Q: The target is a methionyl-tRNA synthetase anticodon-binding domain-containing protein from an unclassified Vulcanisaeta.

Target sequence: MLNDVIGNFIHRVLTFIATRFNGVVPGGDLKDVDIRYRDEALAHFKNAEDHYEKIELRDALLETVETARVGNKYLNERQPWELIKTNKDEAGTVITNALHIVKASSIALWPIIPRSMEELWAMAGFGNLRWSDAYEPPRPGTKVINVRPLFKKISYEEFKSMLKKLEEIRNEKDKGKYPWEQVWLPK

Starting minibinder: DDEERLLLLIAEIIDELNKEAESDDDKVDNLYIAPEGDDGAAVFFENKKGEFIDKVFIPASAYKSR

The predicted pose of the binder on its target:
């Protein structure tokens, strides 16, 4: 959920700008549909703000996830990867508007993972942000650089495999040195 | 090494979270690690329904060598 919604959304937007617009935020004039999605996302941002003010941190995080989920819905409806084939300017408008939703999501996440969000702001060319900056669209011409994933997702199965591999490496070293030291409870 | 110590700490946290789970469906199925620079790491835990369980911050002093 968190990585599949927030992490993936952010990465999709930044990567698209980096690869299809040479890392330069294109800008553009919003249509009614773009405005509706932006306003829906910002409504969830406002809900997250209200929860933070009440020290309802779980609910604030959940509304932050909803901000990014609106962003994913927006991308799925407007499909800038298809739109760019016939109308690059409109694809640029869509991805710039999606980057606005990335910005708002990242500000709402900052109280929870401040260092990770500051790294995102550097990647996206946002600079140092204040809370009210969530309502300001990204500036055309801003440079997106060094795009990389924000989160490392690990399934519990993968995690168990990592732990088992680690124990096997330690056991191999112990076996090779002292075969009689294989007892799990040496004392 | 630092990564090994972090993995072992996360394993202990998962064990504690799973003791609190009301059913097998509420147990940890996924985790996400957000590096927090030199400060440590934030780890988010989700169940198999994709529902958020908890977030834990692990300070660097708990796993990094000095």

Every structure and change in binding here is computed, not measured.

What happens with binder mutations Pro35Lys + Phe52Leu? Pro35's backbone hydrogen-bonds to target Ser116, while Phe52 lies against target Arg58 and Leu61 and bonds to Arg58 through its backbone.

A: Predicted affinity is essentially unchanged, so the starting design remains the baseline. Both backbone bonds survive and Leu52 still meets Leu61, although binder Lys55 loses its hydrogen bond to target Ile112. Backbone bonds need no particular side chain, which may explain the tolerance.

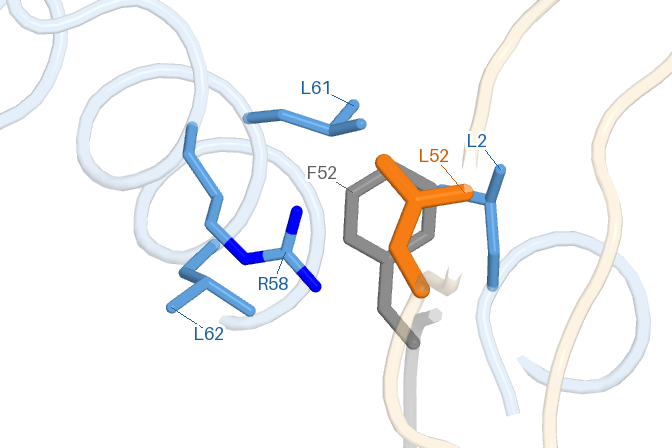
Phe52Leu near target Arg58 and Leu61, with the old side chain gray, the new one orange and target residues blue. Throughout, dashed lines are the polar contacts of just the one model drawn; the text counts only contacts that most of the models share.

Q: What about Leu7Phe + Glu36Leu? Leu7, on the binder's first helix, touches target Phe159 and Met162. Glu36 contacts target Ile113 and Arg115 and hydrogen-bonds to Arg115 and Ser116.

A: The pair is predicted to diminish binding greatly, and no reliable bound structure emerges. Leucine cannot replace glutamate's side-chain hydrogen bonds, a plausible cause, though Phe7 may contribute.

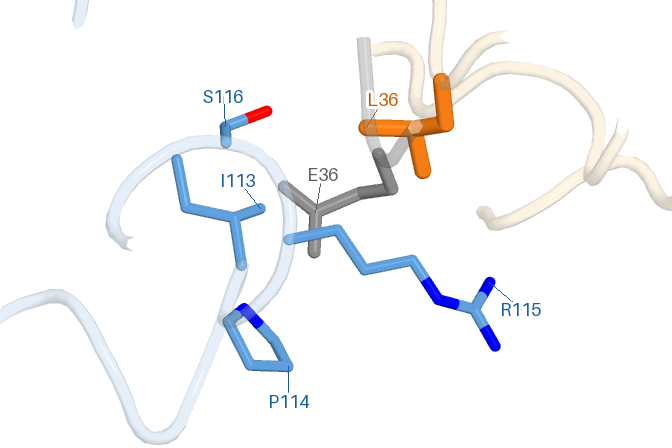
Glu36Leu beside target Ile113, Arg115 and Ser116.

Q: And Gly50Asp, where a binder loop only grazes target Met1?

A: Predicted binding holds steady, and the baseline stays. Asp50 rests against Met1 and hydrogen-bonds to its backbone, but repulsion from nearby target Asp4 may cancel the gain.

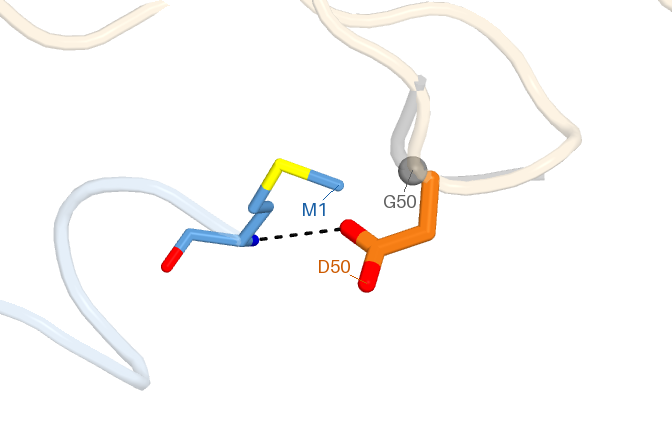
Gly50Asp next to target Met1.

Q: How does Phe52Asn fare, replacing the ring that lies against target Arg58 and Leu61?

A: Predicted affinity decreases sharply, leaving no trustworthy placement for the binder. Since leucine was tolerated in the earlier pair, small, polar asparagine probably lacks the nonpolar surface this patch favors.

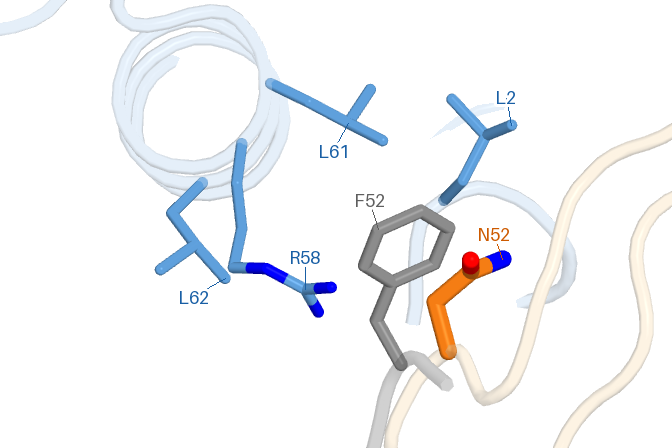
Phe52Asn near target Leu2, Arg58, Leu61 and Leu62.

Q: What about Ala11Phe + Ala42Glu + Phe52Trp + Ile53Asp? Ala11 meets target Phe159 and Leu163, and Ala42 brushes target Ile113. Phe52 covers Arg58 and Leu61, and Ile53's backbone bonds to Arg58.

A: This variant is predicted to diminish binding, and its position on the target is uncertain. Larger rings could crowd the interface, or the new charges could be poorly accommodated, but no single mutation can be blamed.

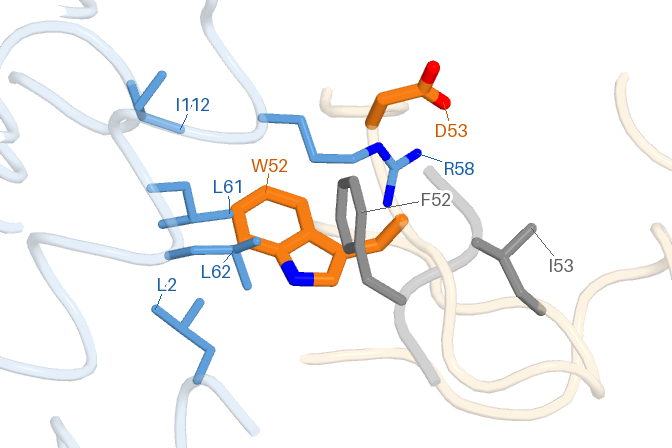
Phe52Trp + Ile53Asp near target Arg58, Leu61 and Ile112.

Q: What does Glu36Lys do to the binder's hydrogen-bonding link with target Arg115 and Ser116?

A: Predicted affinity decreases steeply, with no dependable model of the complex. Lysine cannot accept hydrogen bonds from the target's backbone NH groups, and it brings positive charge toward Arg115. As with leucine, losing the carboxylate is the likely problem.

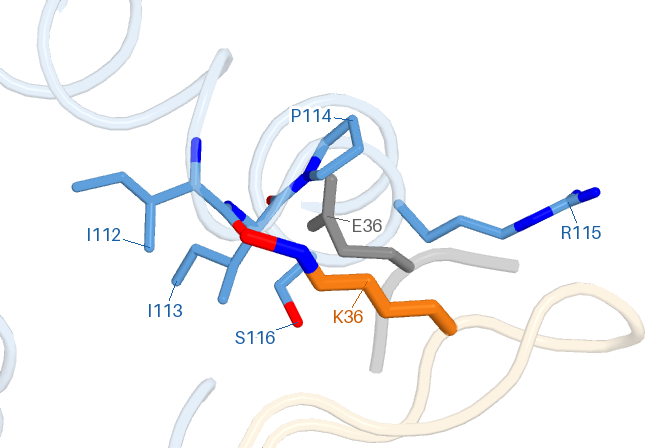
Glu36Lys alongside target residues Ile112 through Ser116.

Q: And Leu31Met? Leu31, on the binder's first strand, pairs backbone to backbone with target Ile154 and touches both Ile154 and Phe159.

A: This mutation is predicted to boost binding and enters the baseline. Met31 keeps those contacts and also reaches target Tyr156, so its longer, flexible side chain probably fills the space more fully.

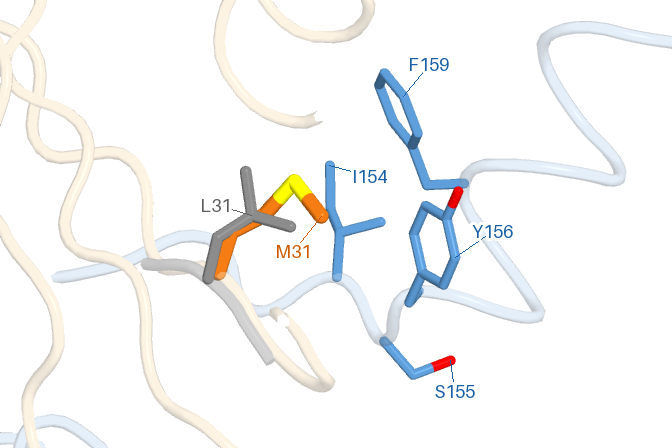
Leu31Met among target Ile154, Tyr156 and Phe159.

Q: What happens with Leu7Ser + Glu46Phe? Leu7 now contacts target Phe159, Met162 and Leu166. Glu46 touches target Met1 and hydrogen-bonds to the backbone of Met1 and Leu2.

A: Predicted affinity decreases. Ser7 only skims the hydrophobic patch, and Phe46 makes no consistent contact. The binder shifts and finds new polar contacts, including a salt bridge from its Glu3 to target Lys152, but these apparently fail to compensate.

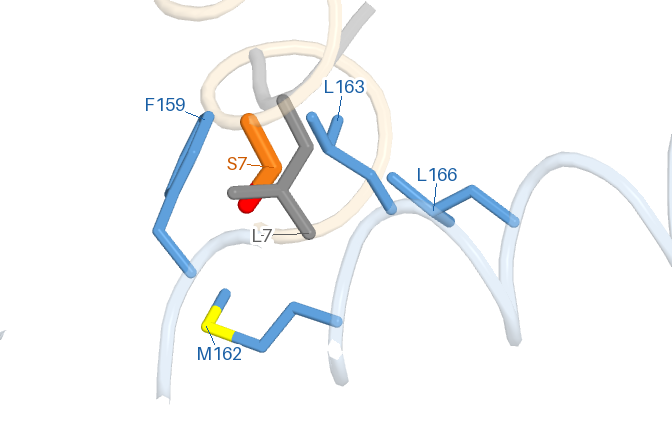
Leu7Ser facing target Phe159, Met162, Leu163 and Leu166.

Q: How about Leu7Met + Asn30Met? Leu7 sits on that same patch, while Asn30 lightly brushes the target stretch from Lys153 to Tyr156.

A: Together they are predicted to boost binding greatly, and both join the baseline. Met7 keeps Phe159 and Met162 and trades Leu166 for Leu163, while Met30 settles against Lys153 and Ser155. Better packing along the paired strands is a plausible reason, though either mutation could be responsible.

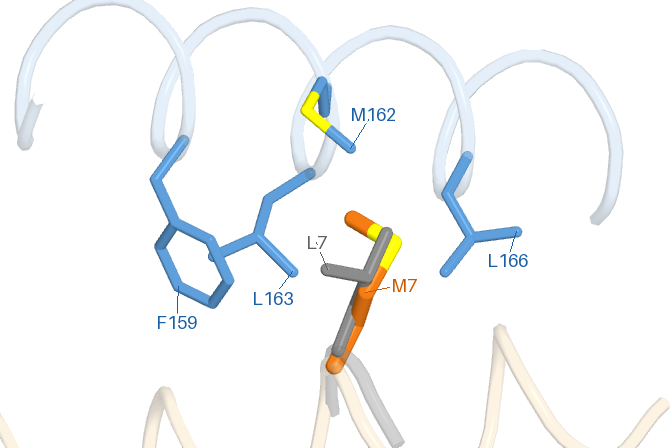
Leu7Met with target Phe159, Met162, Leu163 and Leu166.

Q: What about Glu3Val + Gly37Glu? Glu3 makes only glancing contact with target Met162, as does Gly37 with target Arg115.

A: There is a large decrease in predicted affinity. Val3 has no stable partner and Glu37 hardly engages Arg115. The binder moves, and its Asp39 loses a salt bridge to Arg115. That may contribute, but the mutated residues' contacts do not explain so large a drop.

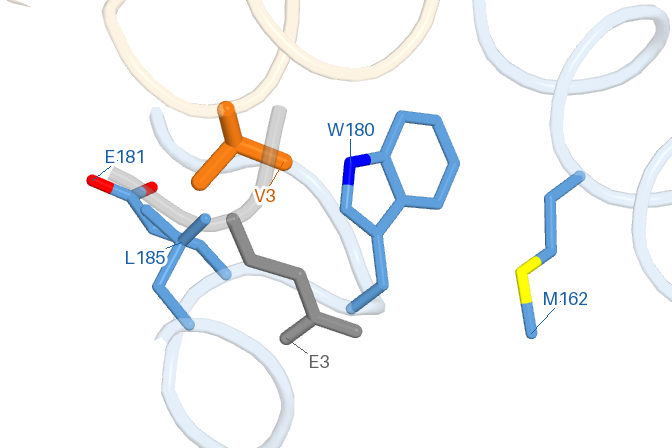
Glu3Val near target Met162, Trp180 and Leu185.

Q: And Met31Leu + Lys55Leu? Met31 touches target Ile154, Tyr156 and Phe159, while Lys55 lies against target Ile112 and hydrogen-bonds to its backbone.

A: The combination is predicted to diminish binding. Leu31 gives up Tyr156, and Leu55 gains target Leu61 but loses the hydrogen bond. As the binder shifts, its Phe44 leaves Ile112 and its Phe52 no longer bonds to Arg58. These losses seem to outweigh the new packing.

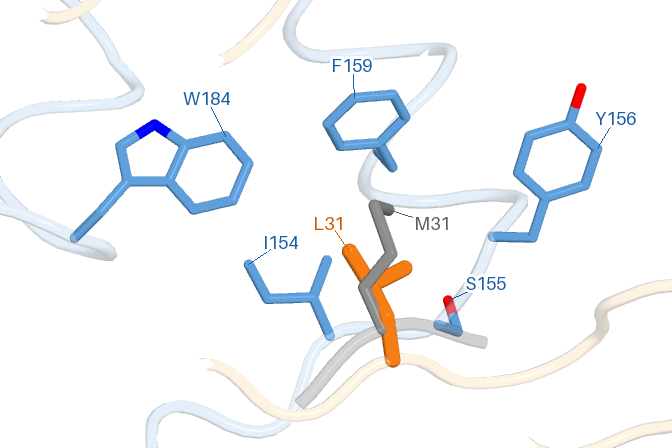
Met31Leu near target Ile154, Tyr156 and Phe159.

Q: What does Phe52Met do at the loop position facing target Arg58 and Leu61?

A: Predicted affinity decreases. Met52 still touches Leu61, but both it and binder Ile53 lose their backbone bonds to Arg58. Being hydrophobic is apparently not enough: phenylalanine and leucine may hold the loop in place better.

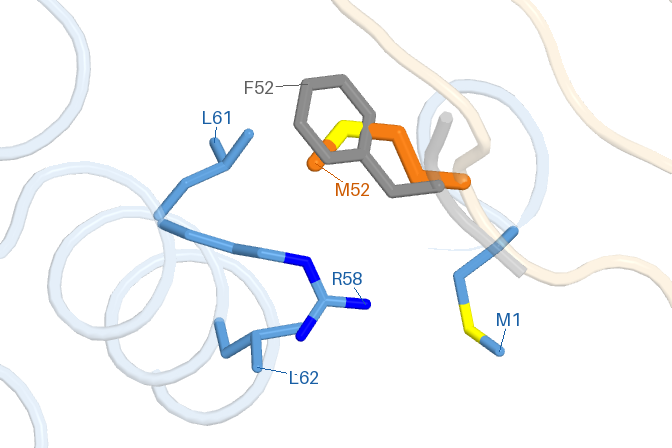
Phe52Met near target Met1, Arg58 and Leu61.

Q: How does Ile10Phe + Ala42Tyr fare? Ile10 rests on target Phe159, and Ala42 just reaches target Ile113.

A: It is predicted to diminish binding substantially. Both rings contact those same partners, but the binder is displaced and its Lys55 loses the bond to target Ile112. The added bulk may disturb the fit, though the two effects cannot be separated.

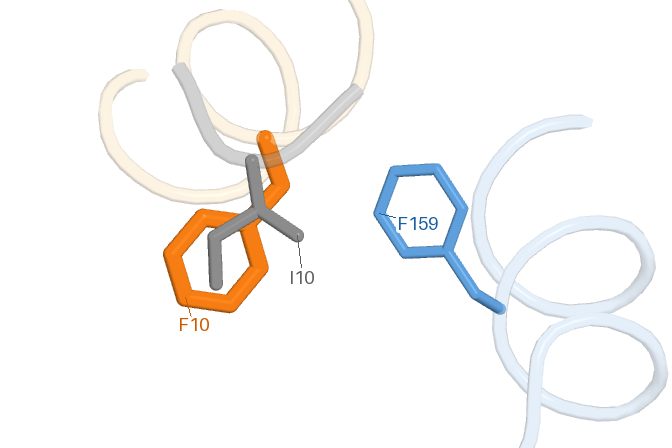
Ile10Phe beside target Phe159.

Q: What about Glu4Ala + Ile14Val + Glu36Ser + Lys55Leu? Glu4 touches target Leu166 and forms a salt bridge with Arg170, and Ile14 meets target Tyr156 and Phe159. Glu36 bonds to Arg115 and Ser116, and Lys55 to Ile112.

A: Predicted affinity decreases dramatically. Ala4 lacks the salt bridge, Val14 misses Phe159, Ser36 bonds only to Ile112's backbone, and Leu55 offers packing alone. The shifted binder also loses backbone bonds to Ser116 and Arg58. The result fits a need for Glu36, but any of these losses could matter.

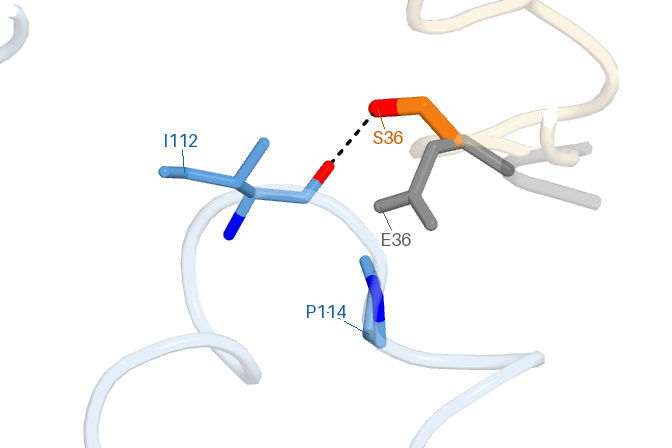
Glu36Ser near target Ile112 and Pro114, with the old binder superimposed on the new pose.

Q: And Met31Leu + Tyr32Val + Pro35Asn + Phe52Leu? Met31 contacts target Ile154, Tyr156 and Phe159, and Tyr32 contacts target Asn3, Phe151 and Lys153. Pro35 bonds to Ser116, and Phe52 covers Arg58 and Leu61.

A: Predicted affinity increases, making this variant the baseline. The binder repositions, with Val32 swapping Lys153 for target Leu2 and Leu52 now against target Met1. Leu31 packs only against Phe159, and binder Lys55 loses its hydrogen bond, but the backbone bonds at 31, 35 and 52 persist. Since methionine alone was favored at 31, the gain probably comes from the other mutations or their combination.

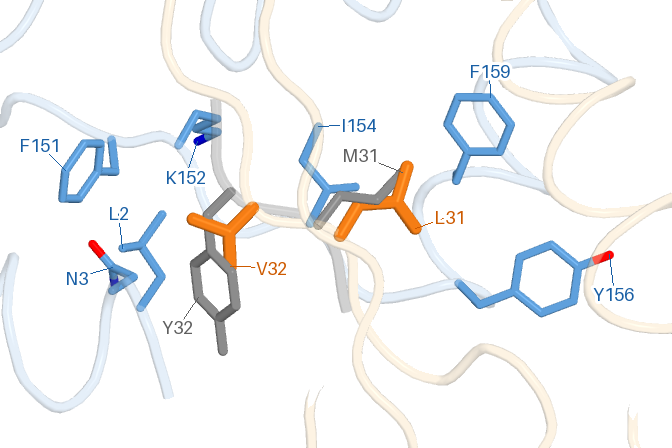
Tyr32Val + Met31Leu near target Leu2, Asn3, Phe151, Ile154 and Phe159.

Q: What about Asn35Asp, whose position hydrogen-bonds to target Ser116?

A: Predicted binding barely moves, and the baseline keeps Asn35. Asp35 makes the same bond through its backbone, so the side chain seems to matter little.

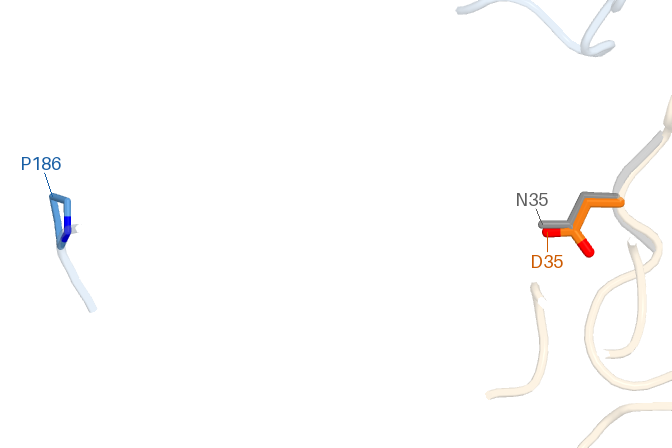
Asn35Asp near target Pro186.

Q: And Met7Phe + Val32Trp? Met7 touches target Phe159, Met162 and Leu163, and Val32 touches target Leu2, Asn3 and Phe151.

A: These mutations are predicted to diminish binding. Phe7 exchanges Leu163 for Leu166, and Trp32 exchanges Leu2 for Lys153. Both resemble the earlier contact patterns of Leu7 and Tyr32, so the rings may fit less snugly than the residues they replace.

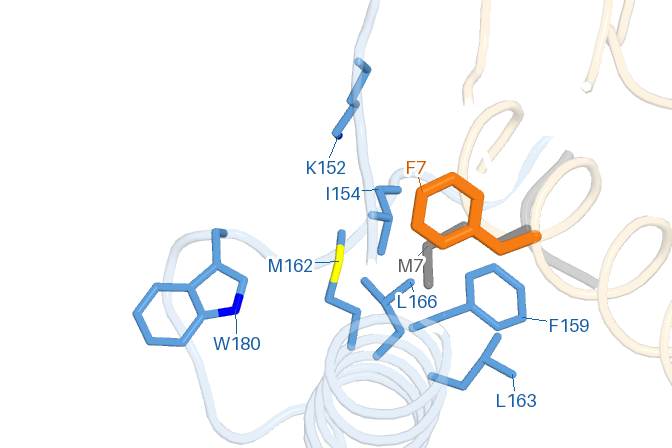
Met7Phe among target Phe159, Met162, Leu163 and Leu166.

Q: Which design comes out best overall?

A: The one carrying Leu7Met + Asn30Met + Tyr32Val + Pro35Asn + Phe52Leu, with leucine restored at 31. Its predicted affinity is far higher than the starting design's, and its interface is modelled with confidence.

Final sequence: DDEERLMLLIAEIIDELNKEAESDDDKVDMLVIANEGDDGAAVFFENKKGELIDKVFIPASAYKSR

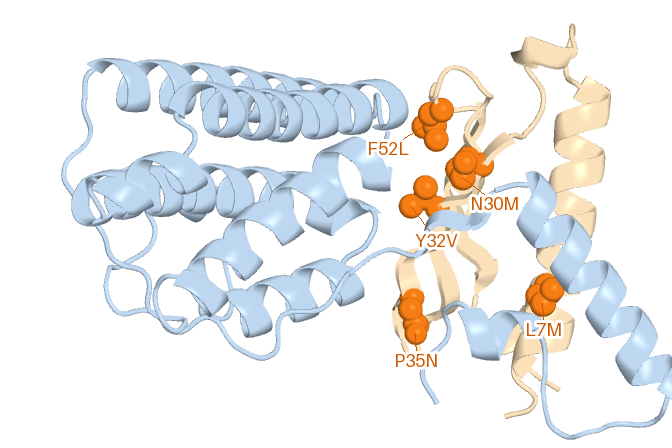
The final complex, with the target pale blue, the binder pale orange and side chains that differ from the start as orange spheres.

Q: What does this target want from a binder?

A: The predictions favor a strand whose residues 29, 31 and 33 pair with the backbone of target Tyr156, Ile154 and Lys152, with Met30, methionine or leucine at 31, and compact Val32 adding packing. On the binder's helix, nonaromatic hydrophobic residues, Met7, Ile10, Ala11 and Ile14, surround target Phe159. Binder Phe44 covers target Leu2, Leu61, Ile112 and Ile113, and position 52 suits leucine or phenylalanine, with its backbone bonded to Arg58.

The clearest polar preference is for Glu36 at target Arg115 and Ser116. The best design also keeps salt bridges from Glu4 to target Arg170 and from Asp39 to Arg115, plus Glu46's bonds to the target's N-terminal backbone. Position 35 appears permissive.

The predictions argue against lysine at 36 and asparagine or methionine at 52. Other replacements of Glu36, serine at 7, leucine at 55, and new aromatic bulk at 7, 10, 11 or 42 also look unfavorable, though that evidence comes only from combined mutations.